Mutating a minibinder against a ProQ/FINO family protein

The site on this ProQ/FINO family protein from Candidatus Odyssella thessalonicensis is mostly helical and crowded with lysine and arginine, with aromatic and aliphatic side chains in between. A binder has to cover the nonpolar surface while leaving the charged tips in water or finding them polar partners. All complexes here were modeled, and the binding outcomes are predictions drawn from them, not measurements.

Target sequence: MTRKPLTLNPTQVQQAQTKLNQLKAYYETGQEQIAPKAPPLPKEVSKEAKQKKEQRQQQLQARKERAQSIRKALEWLQETYPHCFSKDTPKPLKKRIEKDIFEHELPFARILIRYTLAFYTRWHKYLKALIDETHRHNLQGEPVEEITETDKAYALEKLKHRKERYHARLKAKKVKPSKETL

Starting minibinder, 69 residues: QSIFSQFESPEEMAKFAFEFAKKNGIFDSEDFIDEVYDFLEENEDVFEFLRQFNDPDEFFNFLMFMMGF

Here is the predicted structure of the unmutated complex.
Amino acid sequence: MTRKPLTLNPTQVQQAQTKLNQLKAYYETGQEQIAPKAPPLPKEVSKEAKQKKEQRQQQLQARKERAQSIRKALEWLQETYPHCFSKDTPKPLKKRIEKDIFEHELPFARILIRYTLAFYTRWHKYLKALIDETHRHNLQGEPVEEITETDKAYALEKLKHRKERYHARLKAKKVKPSKETL
Amino acid sequence: QSIFSQFESPEEMAKFAFEFAKKNGIFDSEDFIDEVYDFLEENEDVFEFLRQFNDPDEFFNFLMFMMGF
């Protein structure tokens, strides 16, 4: 399968070049090797290491398949309930809103709708809306329930924990800058 | 077509993801670029999946989902 970039107009070319230059500068400061020291050799790979790599690949493939299904279900939700679901301005949802969705014929399994709602309610803008707004909304976009202090505390903690996990991962990666051929 | 389909490399996508995260106050460390780049380079099929999006919010949220954030 050949991926060909589309022809870019002059503005898009400049934006793409700027992004590329920024990335190149980042890599040049982070890389000091000019050429590989030796031809790549098969590293001695334990049976346990091979099994872990295969397990990780299987988990990632399963996650990708779930993401594809969630994407289709989310698109359907936005088309079916446009006053409730939004990509750029999500509204806090009525508790147990899946019960209202299940009152109608569905083109998807109920479990996929549940996964899709769980994914949608983890969006940064959704959590921000939960913190900033006062009411949860039904499928028609109407305010029907007050957001509790417990709900706001949960959203704040979720955003904080996500940022902490991110910084922890970066710190662990920074400790290994010279470990590259594995 | 979409701006995501115009990215030929994980490097371009990683930079865009960082600028989106910074603009929306999600992450502000440029080290995020390296994290996304490493992930996408090791997982070309995820890179191709993400190139199909037309909406920056949807793109970013699926990227975070795929990376385990």

The first variant carried D31E, N61M and M66L, and its predicted affinity improved. In binder helix 2, the longer Glu31 left target Leu170 for a salt bridge with Lys174. In helix 4, Asn61 had touched only target Trp123, whereas Met61 also reached Phe119 and Arg122, plausibly a better use of that nonpolar surface. Leu66 stayed against target Arg63 and Lys64 and exchanged Leu60 for Ala67. The pose shifted too, so no single mutation could be credited. This became the working design.

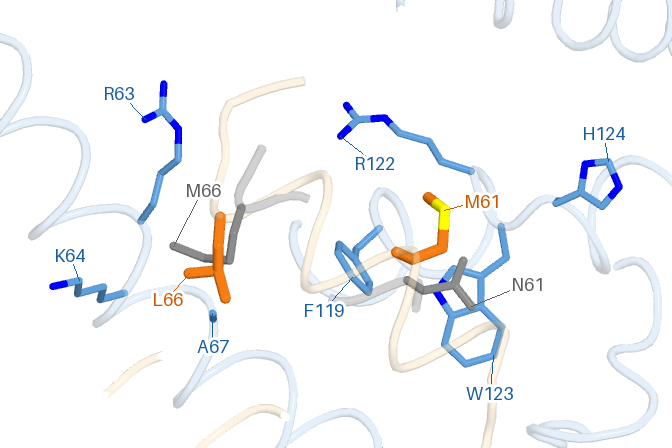
M66L and N61M near target Arg63, Lys64, Ala67, Phe119 and Trp123, with old side chains gray, new ones orange and target residues blue. Only one of the repeated predictions is pictured each time, with dashes for its possible hydrogen bonds; the text follows the consensus of the predictions, so the two can differ.

On the prediction, N54E with D55S would make binding much weaker. In this binder loop, Asn54 had no steady contact, while Asp55 lay against target Lys87, paired with Lys125 and sat near the like charge of Asp88. No reliable complex emerged, leaving the cause open, and the pair was dropped.

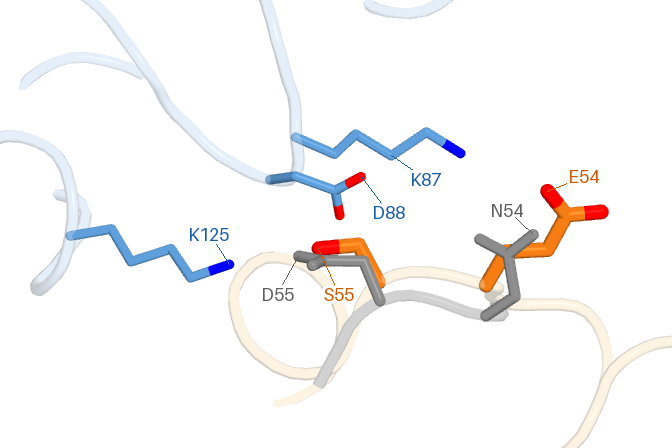
D55S and N54E overlaid on the earlier pose, near target Lys87, Asp88 and Lys125.

With F62Y and F69Y, the modeled grip neither tightened nor loosened appreciably. Tyr62 in binder helix 4 kept the phenylalanine's contacts with target Ala67, Ile70, Arg71 and Phe119 and added a hydrogen bond to the Arg71 backbone. The binder's terminal Tyr69 still lay on target Tyr166, Arg169, Leu170 and Lys173, its backbone hydrogen bond moving from Arg169 to Arg165. The hydroxyls seemed tolerated, but neither was kept.

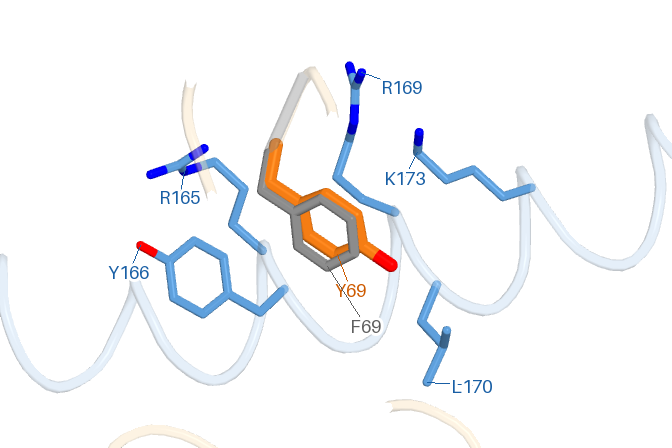
F69Y among target Arg165, Tyr166, Arg169, Leu170 and Lys173.

After F20Y, N54E and F65Y, the binder was expected to bind far more loosely, and no dependable pose was found. Binder Phe20, in helix 1, and Asn54 had lacked steady contacts, while Phe65 in helix 4 had rested on target Arg63, Arg66, Ala67 and Phe119. N54E had now appeared in two large losses, which made it a suspect without isolating it. The working design stood.

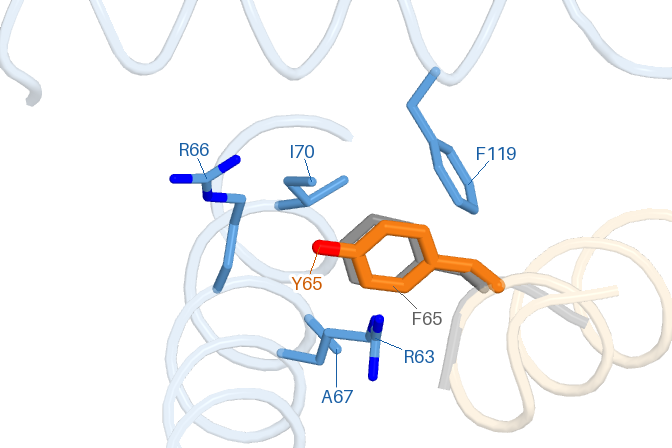
F65Y overlaid on the earlier pose, near target Arg63, Arg66, Ala67, Ile70 and Phe119.

When it came to E41K, predicted binding got better. This position in binder helix 2 had no steady target contact before or after. Elsewhere, binder Phe20 and Ile26 gained contact with target Trp123, Glu35 paired with Arg169, and Asp55 moved away from both Asp88 and Lys125. The contacts did not explain how the charge reversal helped, so the effect was presumably indirect. Lys41 joined the working design.

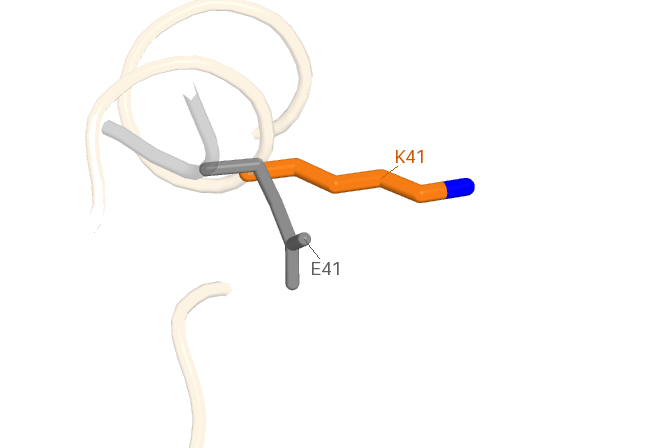
E41K on the binder, with no target residue close enough to be drawn.

From the model, F27V, F62V and F65E together likely diminished binding severely. Phe27, in a binder loop, had covered target Tyr166, while Phe62 and Phe65 had shared the patch around target Ala67 and Phe119. The variant could not be placed with confidence and was discarded. Removing these rings probably cost too much nonpolar packing, which a glutamate could not replace even near arginines.

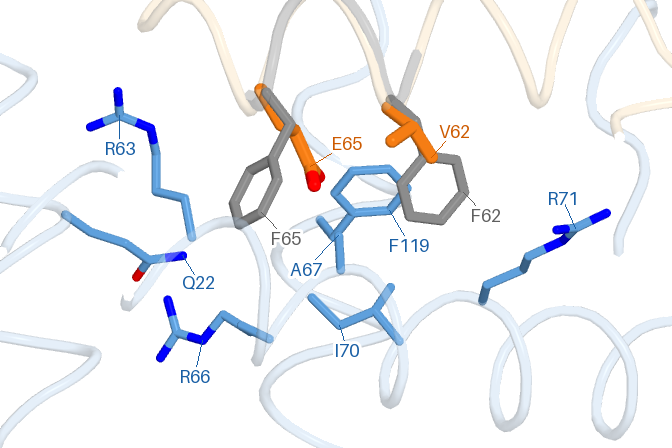
F65E and F62V overlaid on the earlier pose, near target Arg63, Ala67, Ile70, Arg71 and Phe119.

Predicted affinity after F65Y alone was essentially unchanged. Binder Tyr65 kept the backbone hydrogen bond to target Arg63 and the packing on Arg63, Ala67 and Phe119, trading Arg66 for Ile70. The site evidently accepted either ring, suggesting that the earlier loss with F65Y owed more to F20Y or N54E. Phe65 stayed.

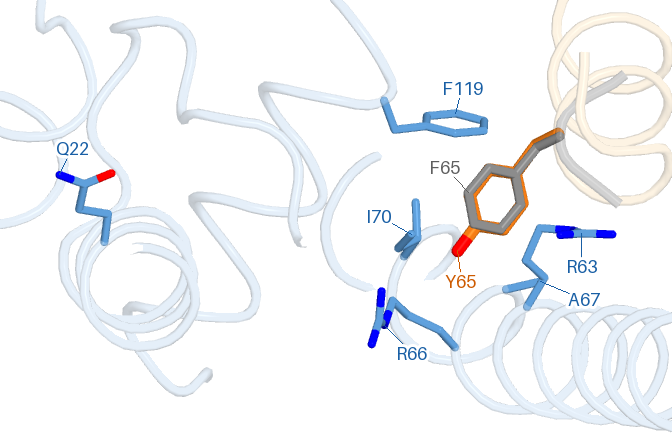
F65Y near target Arg63, Arg66, Ala67, Ile70 and Phe119.

E58M with F65T was predicted to make binding much weaker. In binder helix 4, Met58 gave up the glutamate's salt bridge to target Lys87 and lay on Leu74 and Trp123 instead. Thr65 only grazed target Arg63 and Phe119, where the ring had packed broadly. A small, branched side chain probably left that patch underfilled, although Met58 may have contributed. Neither was carried forward.

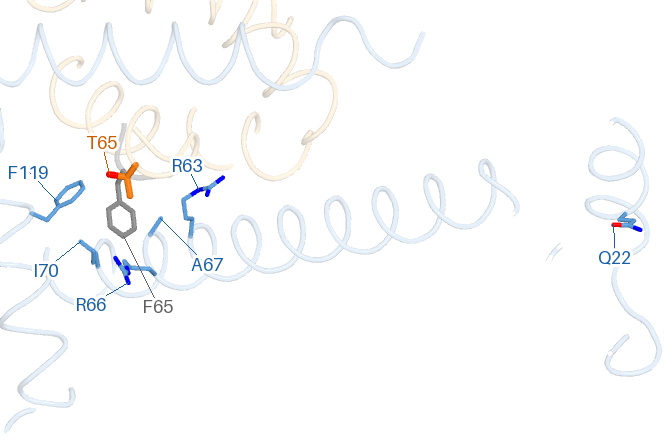
F65T near target Arg63, Arg66, Ala67, Ile70 and Phe119.

The computed grip of the variant with D55S and E58Q tightened. Both binder acids had formed salt bridges with target Lys87. Now Ser55 hydrogen-bonded to that lysine's backbone, and Gln58 stayed against it while hydrogen-bonding to target Gln78. These neutral partners may have fitted better than two carboxylates sharing one lysine beside target Asp88. Both entered the working design, and the result cast further suspicion on N54E, the earlier companion of D55S.

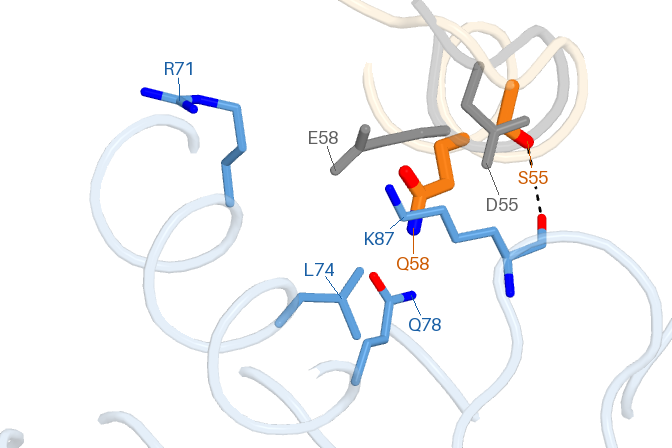
E58Q and D55S near target Arg71, Leu74, Gln78 and Lys87.

After S29E, the binder likely bound far more loosely in the model. Ser29, in a binder loop, had only brushed target His167 and Leu170. Glu29 packed on Leu170, but the pose shifted, and binder Asn24, Glu35 and Met64 lost their packing on target His124, Lys173 and Tyr166, respectively. A larger, charged group beside a leucine may have unsettled the wider interface. Ser29 was retained.

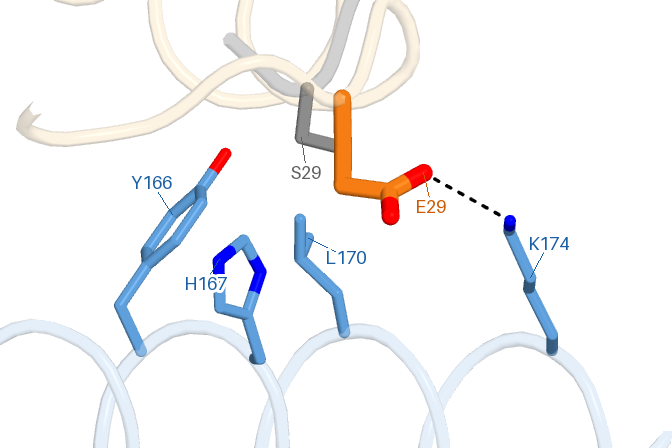
S29E near target Tyr166, His167, Leu170 and Lys174.

As for M64F, predicted binding got much worse. Met64 in binder helix 4 had lain against target Tyr166, and with phenylalanine there no trustworthy pose was obtained. The rigid ring perhaps could not fit where the flexible chain had, so Met64 remained.

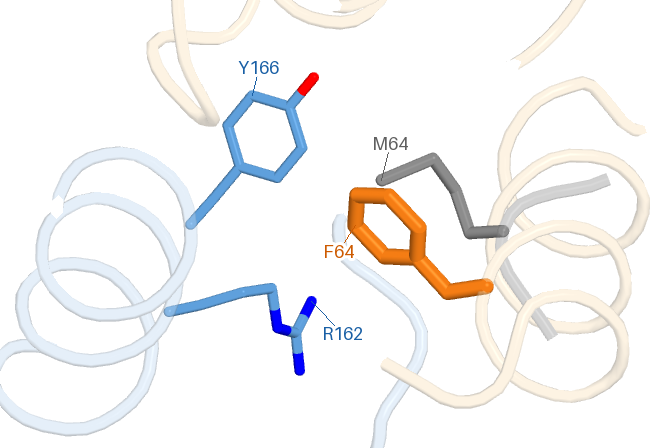
M64F beside target Arg162 and Tyr166.

The model indicated that S55L likely diminished binding sharply, and it offered no convincing complex. Binder Ser55 had hydrogen-bonded to the backbone of target Lys87. Leucine is bulkier than serine or the original aspartate and has no polar group, which probably suited this charged target loop poorly. It was not kept.

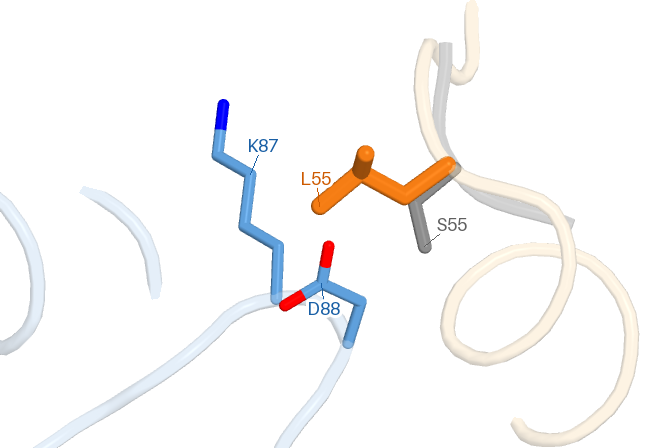
S55L overlaid on the earlier pose, beside target Lys87 and Asp88.

Predicted affinity after F62W was greatly reduced. Binder Trp62 touched the same target residues as Phe62, namely Ala67, Ile70, Arg71 and Phe119. However, binder Asn43 lost its hydrogen bond to target Lys64, Asp45 its packing there, and Phe49 its contact with Ala67. Since tyrosine had been tolerated, the larger indole may have crowded neighboring binder residues off the target helix. Phe62 stayed.

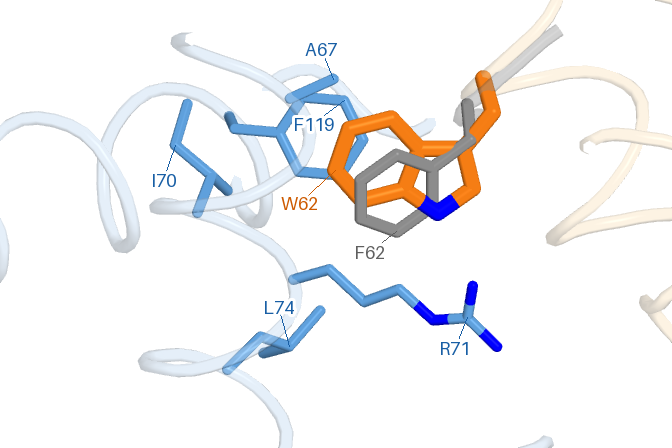
F62W among target Ala67, Ile70, Arg71, Leu74 and Phe119.

On the prediction, I26V with D57M would make binding far weaker. Ile26, in a binder loop, had rested on target His124 and Tyr166, and Asp57 in helix 4 had made a hydrogen bond to target Trp123 and a salt bridge to Lys125. The variant adopted a different pose, with Val26 on target Leu20 and Met57 on target Leu23 and Tyr27. Losing the aspartate's polar anchors was a plausible cause, though untested alone. The working design was unchanged.

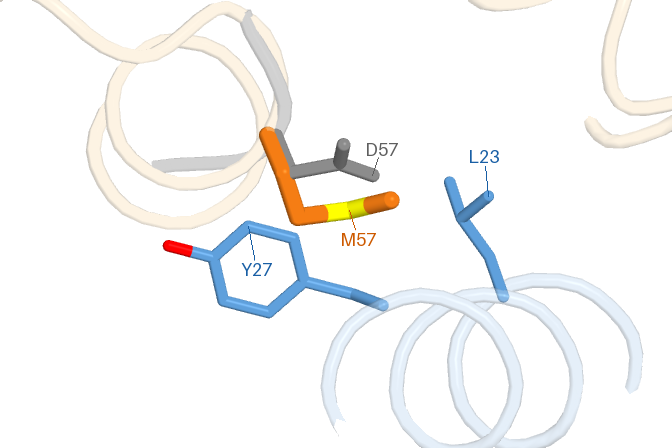
D57M near target Leu23 and Tyr27, with the old binder overlaid on the new pose.

With E35Q and F69W, the modeled grip loosened drastically, and the binder's placement became uncertain. Glu35 in binder helix 2 had paired with target Arg169 and lain on Leu170 and Lys173, while Phe69 had packed on target Tyr166, Arg169 and Leu170. Removing the charge or enlarging the ring could each have disturbed this shared patch. Both mutations were dropped.

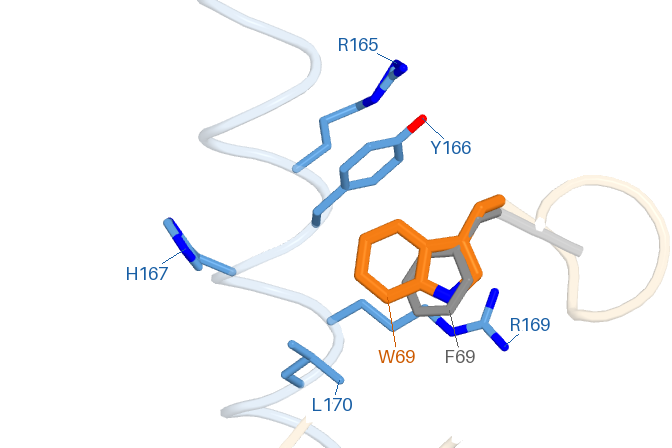
F69W overlaid on the earlier pose, near target Tyr166, Arg169 and Leu170.

After F39M, F53Y and F69W, the binder was expected to bind more loosely. Met39 in binder helix 2 lost the ring's contact with target Leu60, while Tyr53, in a loop, stayed on target Arg71. Trp69 kept the phenylalanine's contacts, but binder Glu35 lost its salt bridge to target Arg169 and its packing on Leu170. The indole could thus be accommodated, perhaps at the expense of Glu35, though the mutations' effects could not be separated. None was kept.

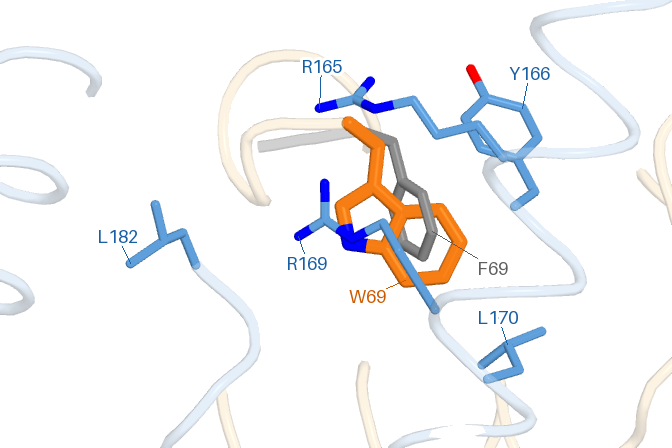
F69W near target Arg165, Tyr166, Arg169, Leu170 and Leu182.

The best design carried D31E, E41K, D55S, E58Q, N61M and M66L. Its modeled interface was confident, and it was predicted to bind far better than the starting design.

Final sequence: QSIFSQFESPEEMAKFAFEFAKKNGIFDSEEFIDEVYDFLKENEDVFEFLRQFNSPDQFFMFLMFLMGF

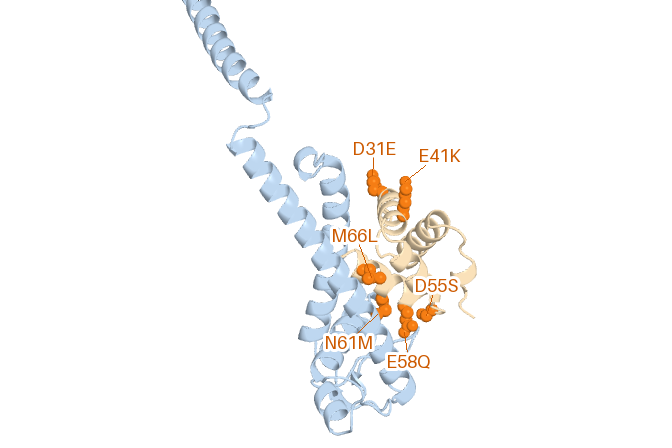
The whole final complex, with the target pale blue, the binder pale orange and side chains that differ from the start as orange spheres.

The predictions favored a nonpolar core on binder helix 4. Phe62 and Phe65 covered the target patch around Ala67, Ile70 and Phe119, flanked by Met61 and Leu66, and tyrosine was tolerated in place of either ring. Binder Ile26, Phe27, Met64 and Phe69 gathered around target Tyr166, while Phe39 rested on Leu60.

Charge appeared useful at particular places, with binder Glu31, Glu35, Asp45 and Asp57 pairing with target Lys174, Arg169, Lys64 and Lys125, respectively. Near target Lys87, the neutral, polar Ser55 and Gln58 were preferred together over acids, and away from the interface Lys41 was preferred over glutamate.

The clearest things to avoid, each predicted to be costly alone, were binder Glu29, Leu55, Trp62 and Phe64. On the weaker evidence of combined mutations, the predictions also disfavored Glu54, Trp69, shrinking the interface rings and removing the acids at binder positions 35 and 57.